Recognition of ribosomal protein uL13 by a designed minibinder

The target was the archaeal large ribosomal subunit protein uL13: MIIIDATDLIAGRLASWVAKLALEGETIRIVNAEKTVISGRRNSTIKEFVKRINRGNALAGPFHPKRADRILKRIIRGMIPYKKERGAKAFKRIKTYLGVPSELKDKAKTIKEFQLNNSNIQRYITLQDLSRQLGGRA

The starting design was a 69-residue minibinder: GEIYTLPYSSEDREGYVALLVTENEDGEEIILIFYVEEEDGEKYLTAANESDQEKVIAFLEKLIEEAEQ

Computed backbone of the complex, before any changes:
């Protein structure tokens, strides 16, 4: 069993690594999922263009998932062949949590390679902030 | 934050992408890129990896260039 503190870890990099370990048979627990970060890009002419093409053809919300731990779990699912039995079994080995469950207290470790401060990423938000913007309760 | 969706097509994927326009804690306006997946009549956002995000950006830039003609 591997217990990961997701605080300030880059969601996409964490998810790719966790997906690989779960496919190899590892059991994964991720705490502080709301403190995971997702990278963004500087606003540019893209916003103005997208507003023009989007006005009549936008998909209506709501968009899911809204809870930060479920958002992280969905990102991980996107990196597993979930429709196949092997992938579905691997996905069941992964659990994500808001904060730290009492049974996992003081057992979680960070992954320095995936930390935001060990990267060139300058633009980001937490999954907590993303959850709030989607109408969730992080 | 505002969410904009558009049709997206590449060799590996067809569907929609979503652009979430938001502000970080410093007040800087940023854009997050997601894929949109539909399951049981509901819409889900999933993150594009870094390589896929570059493909979406290239797709958008091409559309902008064509619209300027």
């Amino acid at each position: 069993m591997i217990i990961i503190d997701a605080t300030d870890l880059i969601a996409g990099r964490l998810a790719s690594w966790v997906a690989k370990l779960a496919l190899e048979g590892e059991t994964i627990r991720i705490v502080n999922a709301e403190k995971t970060v997702i990278s963004g890009r500087r606003n540019s002419t893209i916003k103005e263009f997208v507003k023009r093409i989007n006005r009549g053809n936008a998909l209506a919300g709501p968009f899911h998932p809204k809870r930060a731990d479920r958002i992280l779990k969905r990102i991980i699912r996107g990196m597993i062949p979930y429709k196949k039995e092997r992938g579905a079994k691997a996905f069941k080995r992964i659990k994500t949590y808001l904060g730290v469950p009492s049974e996992l207290k003081d057992k979680a470790k960070t992954i320095k390679e995936f930390q935001l401060n060990n990267s060139n990423i300058q633009r980001y938000i937490t999954l907590q902030d993303l959850s709030r913007q989607l109408g969730g309760r992080a | 934050g505002e969410i904009y969706t558009l049709p997206y097509s590449s060799e590996d994927r067809e569907g929609y992408v979503a652009l979430l326009v938001t502000e970080n804690e410093d007040g800087e306006e940023i854009i997050l890129i997601f894929y949109v997946e539909e399951e049981d009549g509901e819409k889900y956002l999933t993150a594009a990896n870094e390589s896929d995000q570059e493909k979406v950006i290239a797709f958008l830039e091409k559309l902008i260039e064509e619209a300027e003609q």

The binder laid four strands and a helix against a site made of helices, strands and loops. Here the target presented nonpolar side chains, including Ile38, Ile46, Leu59, Phe63 and Ile75, among basic ones such as Arg41, Lys47 and Arg74. All structures and binding effects described here were predicted by computation, not measured. Substitutions always refer to the binder, and each candidate was built on and compared with the running best, initially the starting design.

The first candidate, L20F, N24H, E39D and L63A, left computed binding about level and was not kept. Phe20 settled against the target's Leu130, Gln133 and Leu134, and His24 hydrogen-bonded to the target backbone at Gln122 and Tyr124. Asp39 preserved the salt bridges to target Arg74 and Arg77, while Ala63 still met target Phe49. The added contacts brought no net benefit.

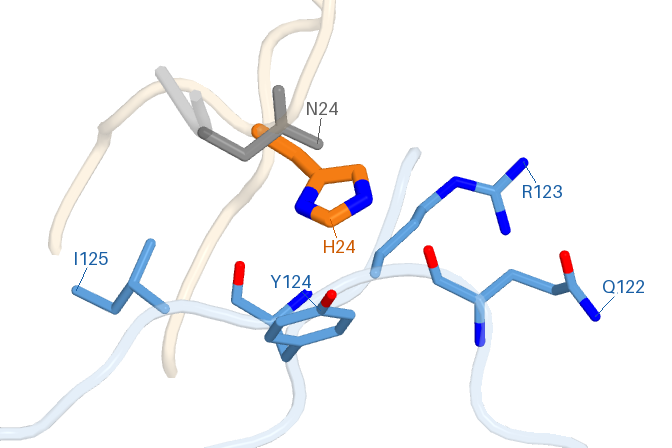
N24H beside target Gln122, Arg123, Tyr124 and Ile125, with the old side chain gray, the new one orange and target residues blue. Throughout, dashed lines are the polar contacts of just the one model drawn; a bond that most other predictions lack is treated as absent in the text.

With I31L and E54D, the modelled interaction was essentially unchanged. Both substitutions conserved their links to the target's Arg41: a backbone hydrogen bond from position 31 in the third strand, and a salt bridge from position 54 in the helix. Leu31 added packing, but the binder's Glu28 and Glu29 lost some. The starting design stayed.

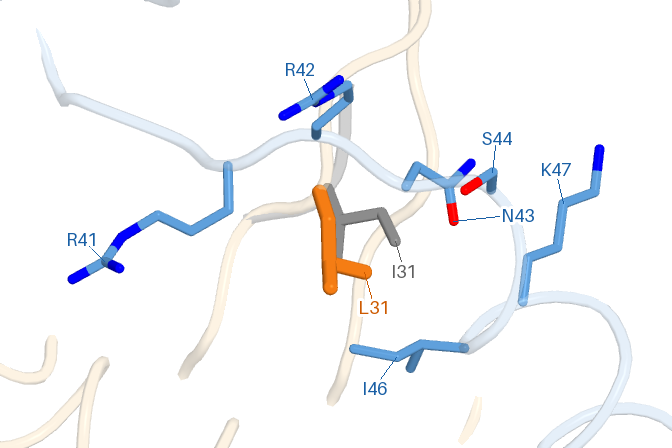
I31L among target Arg41, Asn43, Ile46 and their neighbours.

Combining I31V, L32A, Y44Q and L45G gave a far poorer predicted binder. Ala32 only grazed the target's Ile38 and Ile125, where leucine had packed. Gly45 kept its backbone bond to target His64 but had no side chain to offer Phe63 and Leu134. Since Val31 and Gln44 retained their predecessors' partners, stripping two leucines from nonpolar surfaces was the likelier cause.

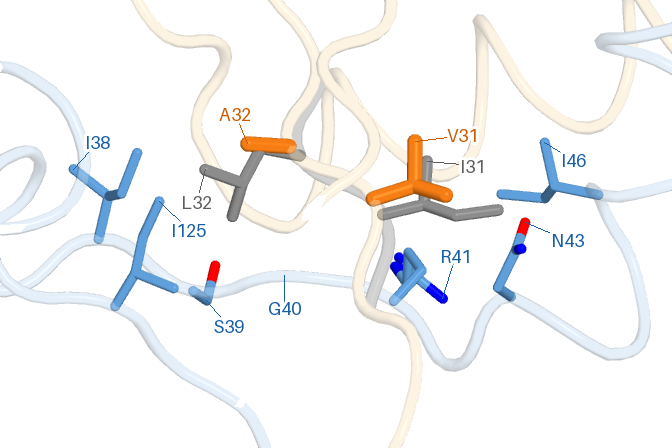
I31V and L32A near target Ile38, Arg41, Asn43, Ile46 and Ile125.

The candidate carrying V21F and K62R outperformed the starting design in silico. In the second strand, Val21 had reached only the target's Lys47, whereas the phenyl ring also covered Asn43 and Ile46. Position 62 made no lasting target contact as either residue, so the ring probably mattered more, although it was not tested alone. Salt bridges also shifted, forming at binder Glu2 and breaking at Glu50 and Glu54. This became the running best.

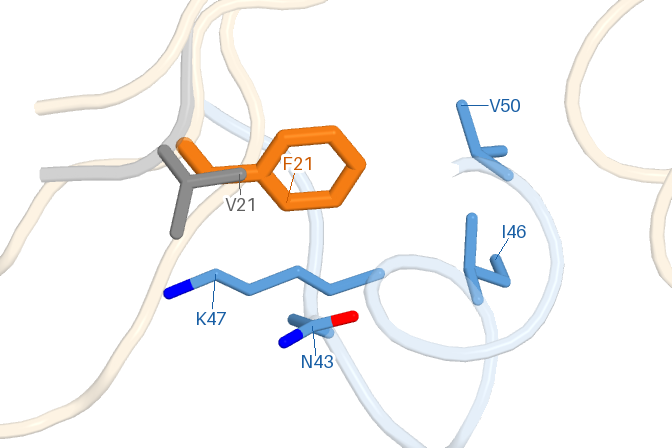
V21F with target Asn43, Ile46, Lys47 and Val50.

I31L and A47P together made no clear difference to computed binding. In the fourth strand, Ala47 had touched the target's Ile75, and proline's nonpolar ring extended that contact to Ile38 and Ile71. Leu31 shifted its packing from target Arg42 to Arg41. Small gains and losses elsewhere may have cancelled, and the pair was set aside.

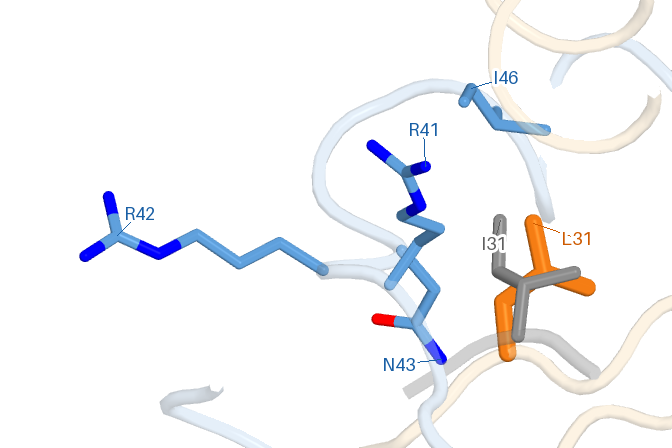
I31L alongside target Arg41, Arg42, Asn43 and Ile46.

Computed binding fell sharply with F34M, E39Y, Y44Q and A47Y. Tyr39 packed against the target's Arg77 and Tyr82 but could not replace glutamate's salt bridges to Arg74 and Arg77, and binder Glu37 lost its bridge too. Gln44 hydrogen-bonded to those arginines, Met34 loosened from target Ile38 and Leu130, and Tyr47 reached target Met79. Lost charge pairing plausibly contributed, though no single cause was isolated.

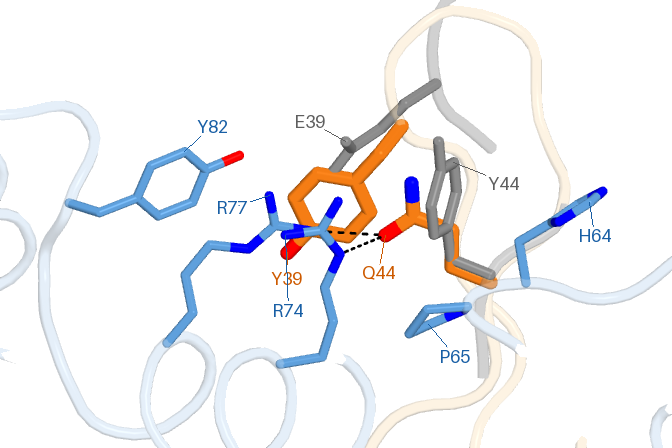
Y44Q and E39Y near target His64, Pro65, Arg74, Arg77 and Tyr82.

A candidate with I3F, E29K, L45V and Q53F underperformed badly in silico. Lys29 put a positive charge where glutamate had paired with the target's Lys47. The smaller Val45 still met target Phe63, though perhaps less snugly. Phe3 gained contact with target Leu134, and Phe53 with Gly40 and Arg41, but this extra aromatic packing did not rescue the combination.

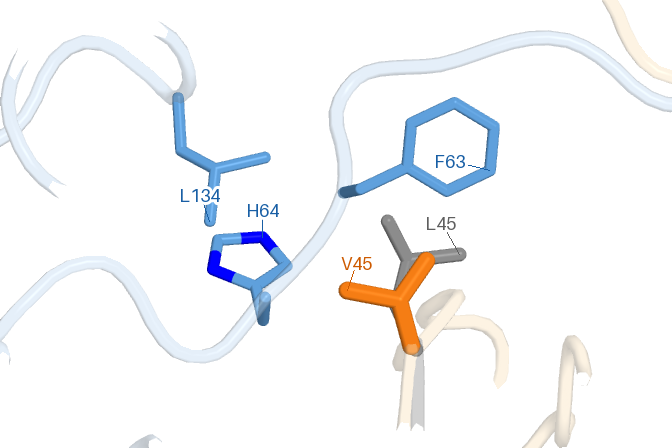
L45V facing target Phe63, His64 and Leu134.

The set I3N, I30V, E39D and A47N weakened the modelled interaction. The shorter Val30 lost the target's Tyr124, while Asp39 again held its salt bridges. Asn3 hydrogen-bonded to target Gln133, but it and Asn47 placed polar amides against target Phe63 and Ile75, respectively. Shedding water to sit on such surfaces may have been costly.

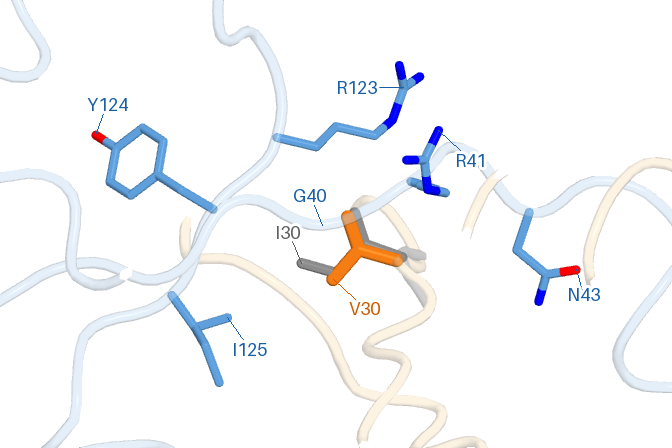
I30V near target Gly40, Arg41, Arg123, Tyr124 and Ile125.

E28V with F34M produced a predicted binder on a par with the running best, and was not adopted. Val28 gave up a salt bridge to the target's Arg123, apparently a dispensable one. This time Met34 maintained the packing on target Ile38 and Leu130, suggesting that methionine alone did not account for the earlier drop.

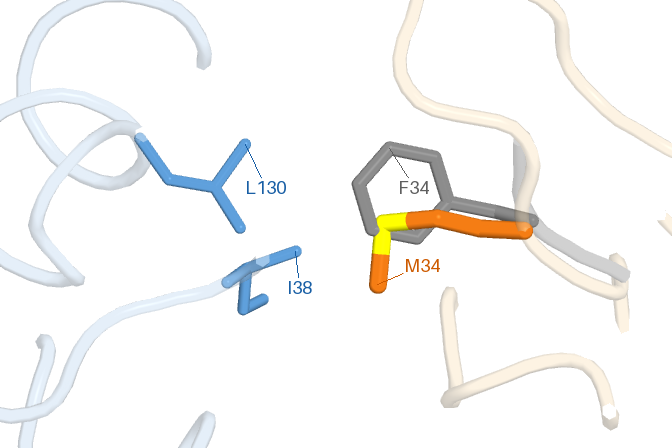
F34M with target Ile38 and Leu130.

After L20R and L45F, the modelled interaction was much weaker. Arg20 hydrogen-bonded to the target's Gln133 but brought a charge close to the nonpolar Leu130. Phe45 reached target Leu59 as well as Phe63, while binder Thr5 and Tyr16 lost contacts on that same loop. The larger ring may have displaced its neighbours.

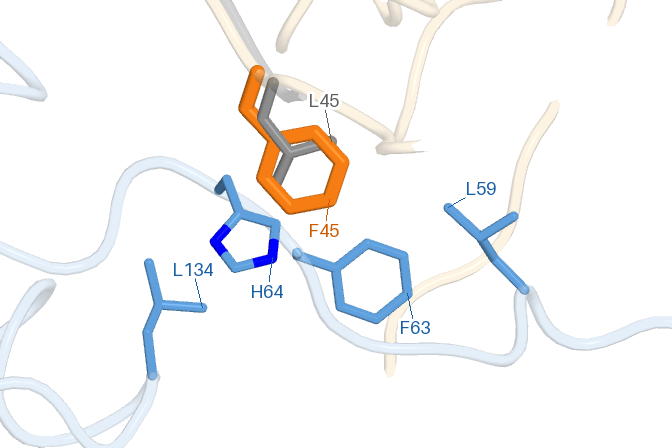
L45F against target Leu59, Phe63, His64 and Leu134.

E29D and E61R had little effect on computed binding and were not retained. The shorter Asp29 kept its backbone pairing with the target's Asn43, but lost the side-chain hydrogen bond there and the salt bridge to Lys47. Neither appeared essential. Position 61, which had only brushed target Ile46, now had no persistent partner.

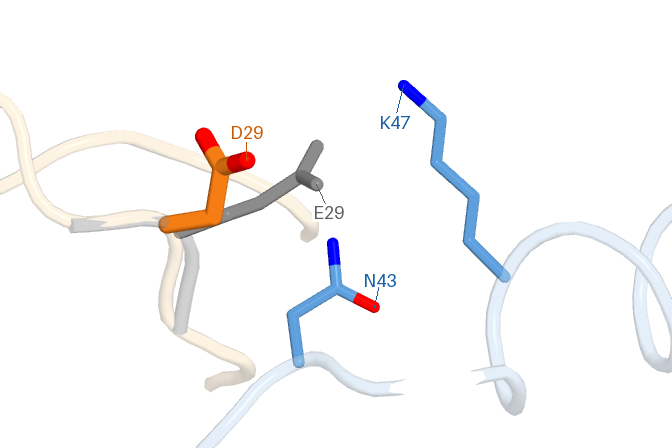
E29D beside target Asn43 and Lys47.

The K43S and A47W candidate roughly matched the running best in silico, without replacing it. Ser43 surrendered lysine's contacts with the target's Leu59 and Ala60 but preserved the backbone bond to His64. Trp47 spanned target Ile38 and Ile75. Either both substitutions were tolerated, or a gain at one offset a loss at the other.

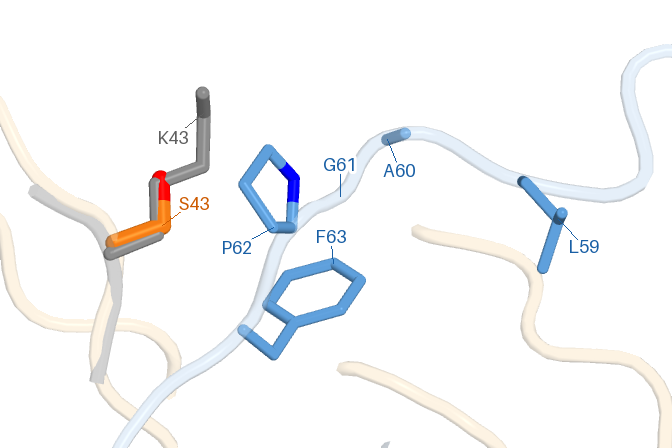
K43S along the target loop from Leu59 to Phe63.

With I3L, I31L, A47P and E54D, computed binding went up. Leu3 lay on the target's Phe63 as isoleucine had, and Pro47 again gathered target Ile38, Ile71 and Ile75. Leu31 packed against target Arg41, with which Asp54 formed a salt bridge, and binder Glu50 regained its bridge to target Arg13. All but I3L had appeared in neutral candidates, so the gain could have come from Leu3 or from the combination. All four passed into the new running best.

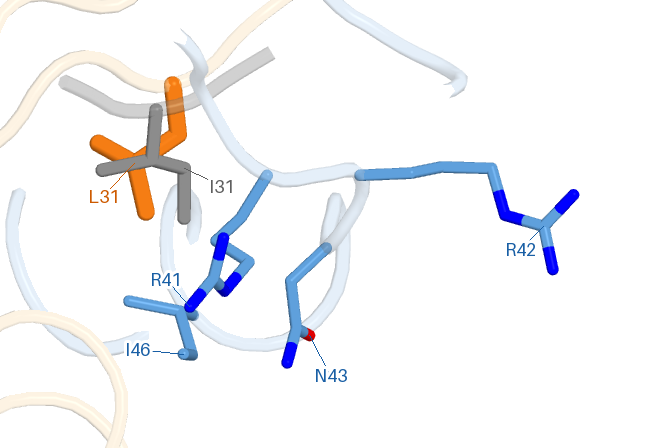
I31L next to target Arg41, Arg42, Asn43 and Ile46.

L20V and D26S made a markedly poorer predicted binder. Leu20 had only skimmed the target's Leu130 and Gln133, and the loop residue Asp26 its Tyr124, and neither replacement kept a steady contact. Such small losses did not explain so large a decline.

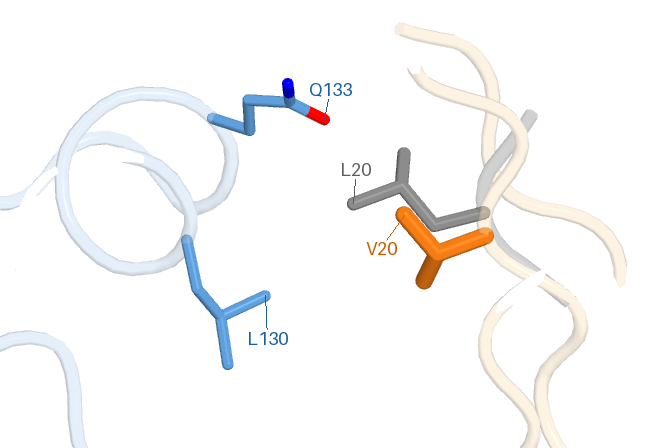
L20V opposite target Leu130 and Gln133.

Introducing Y4L and Y16K lowered computed binding. In the first strand, Leu4 stayed on the target's Val50 and Lys51 but traded Asn54 for Ala58. Lys16 abandoned target Leu59, on which tyrosine had rested. The broad rings probably covered these surfaces better, though their contributions could not be separated.

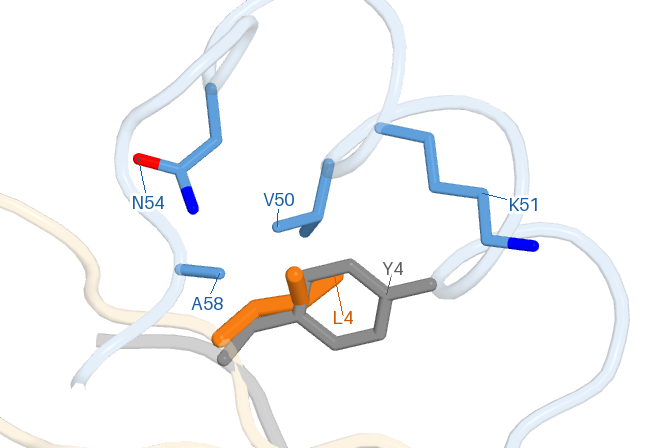
Y4L with target Val50, Lys51, Asn54 and Ala58.

The candidate with L3I, F21V, K43P and P47A underperformed by a wide margin in silico. Three substitutions restored starting residues: Ile3 moved off the target's Phe63, Val21 lost Ile46, and Ala47 lost Ile38 and Ile71. Pro43, lacking an amide hydrogen, bonded to the target backbone at Phe63 instead of His64. Together with the neutral serine candidate, this suggested that backbone pairing mattered more here than the lysine side chain, although the reversions clouded the comparison.

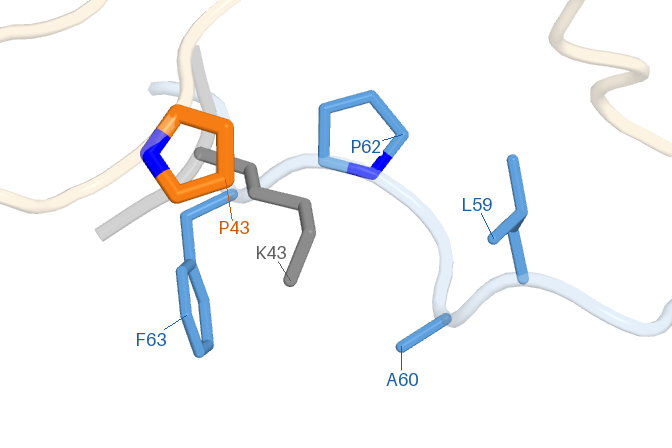
K43P beside target Leu59, Ala60, Pro62 and Phe63.

E25R and L45D weakened the modelled interaction greatly. Arg25 turned a repulsion with the target's Asp129 into a salt bridge, but approached the like-charged Arg132. Asp45 pressed a carboxylate against target Phe63, and binder Thr5, Tyr16 and Lys43 all lost packing on that loop. The cost of burying this charge was a likely cause.

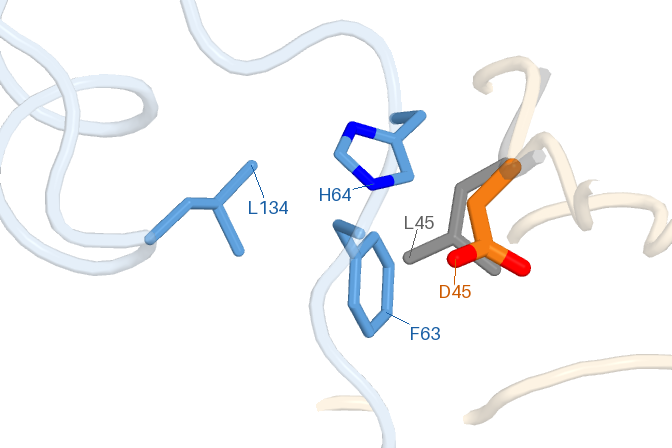
L45D near target Phe63, His64 and Leu134.

The best design overall carried I3L, V21F, I31L, A47P, E54D and K62R. It was a far better predicted binder than the start, with a confidently modelled interface: GELYTLPYSSEDREGYVALLFTENEDGEEILLIFYVEEEDGEKYLTPANESDQDKVIAFLERLIEEAEQ

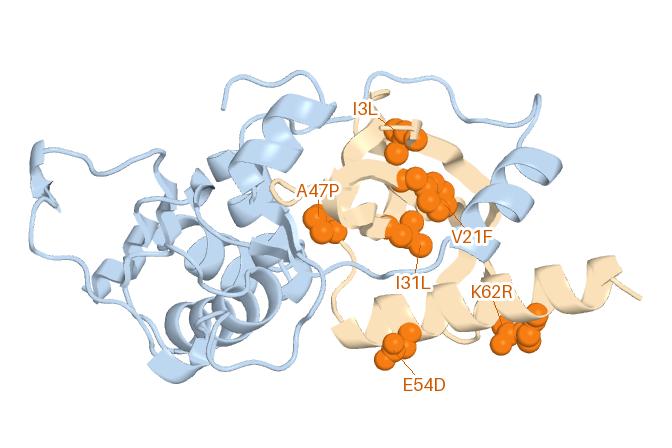
The final complex, with the target pale blue, the binder pale orange and side chains that differ from the start as orange spheres.

For this target, the predictions favored well-fitted nonpolar side chains on a framework of backbone hydrogen bonds, from binder position 31 to target Arg41 and from positions 43 and 45 to target His64. Leucine at positions 3 and 45 suited the target's Phe63. Every candidate replacing Leu45, whether with a smaller, larger or charged residue, fared far worse, though always alongside other substitutions. The preferred design also placed Phe21 over target Ile46 and Lys47, Leu32 on Ile38 and Ile125, and Pro47 among Ile38, Ile71 and Ile75, with tyrosines at positions 4 and 16 covering target Val50 and Leu59.

Around this packing, the predictions favored acidic residues at binder positions 37 and 39, facing the target's Arg74 and Arg77 patch, and at 50 and 54, facing its Arg13 and Arg41. The salt bridges from positions 28 and 29 seemed expendable. The results argued against proline at 43, a positive charge at 29, polar groups on the nonpolar patches, and valine or arginine at 20, where leucine or phenylalanine was tolerated. Added contacts alone were no guarantee of stronger predicted binding.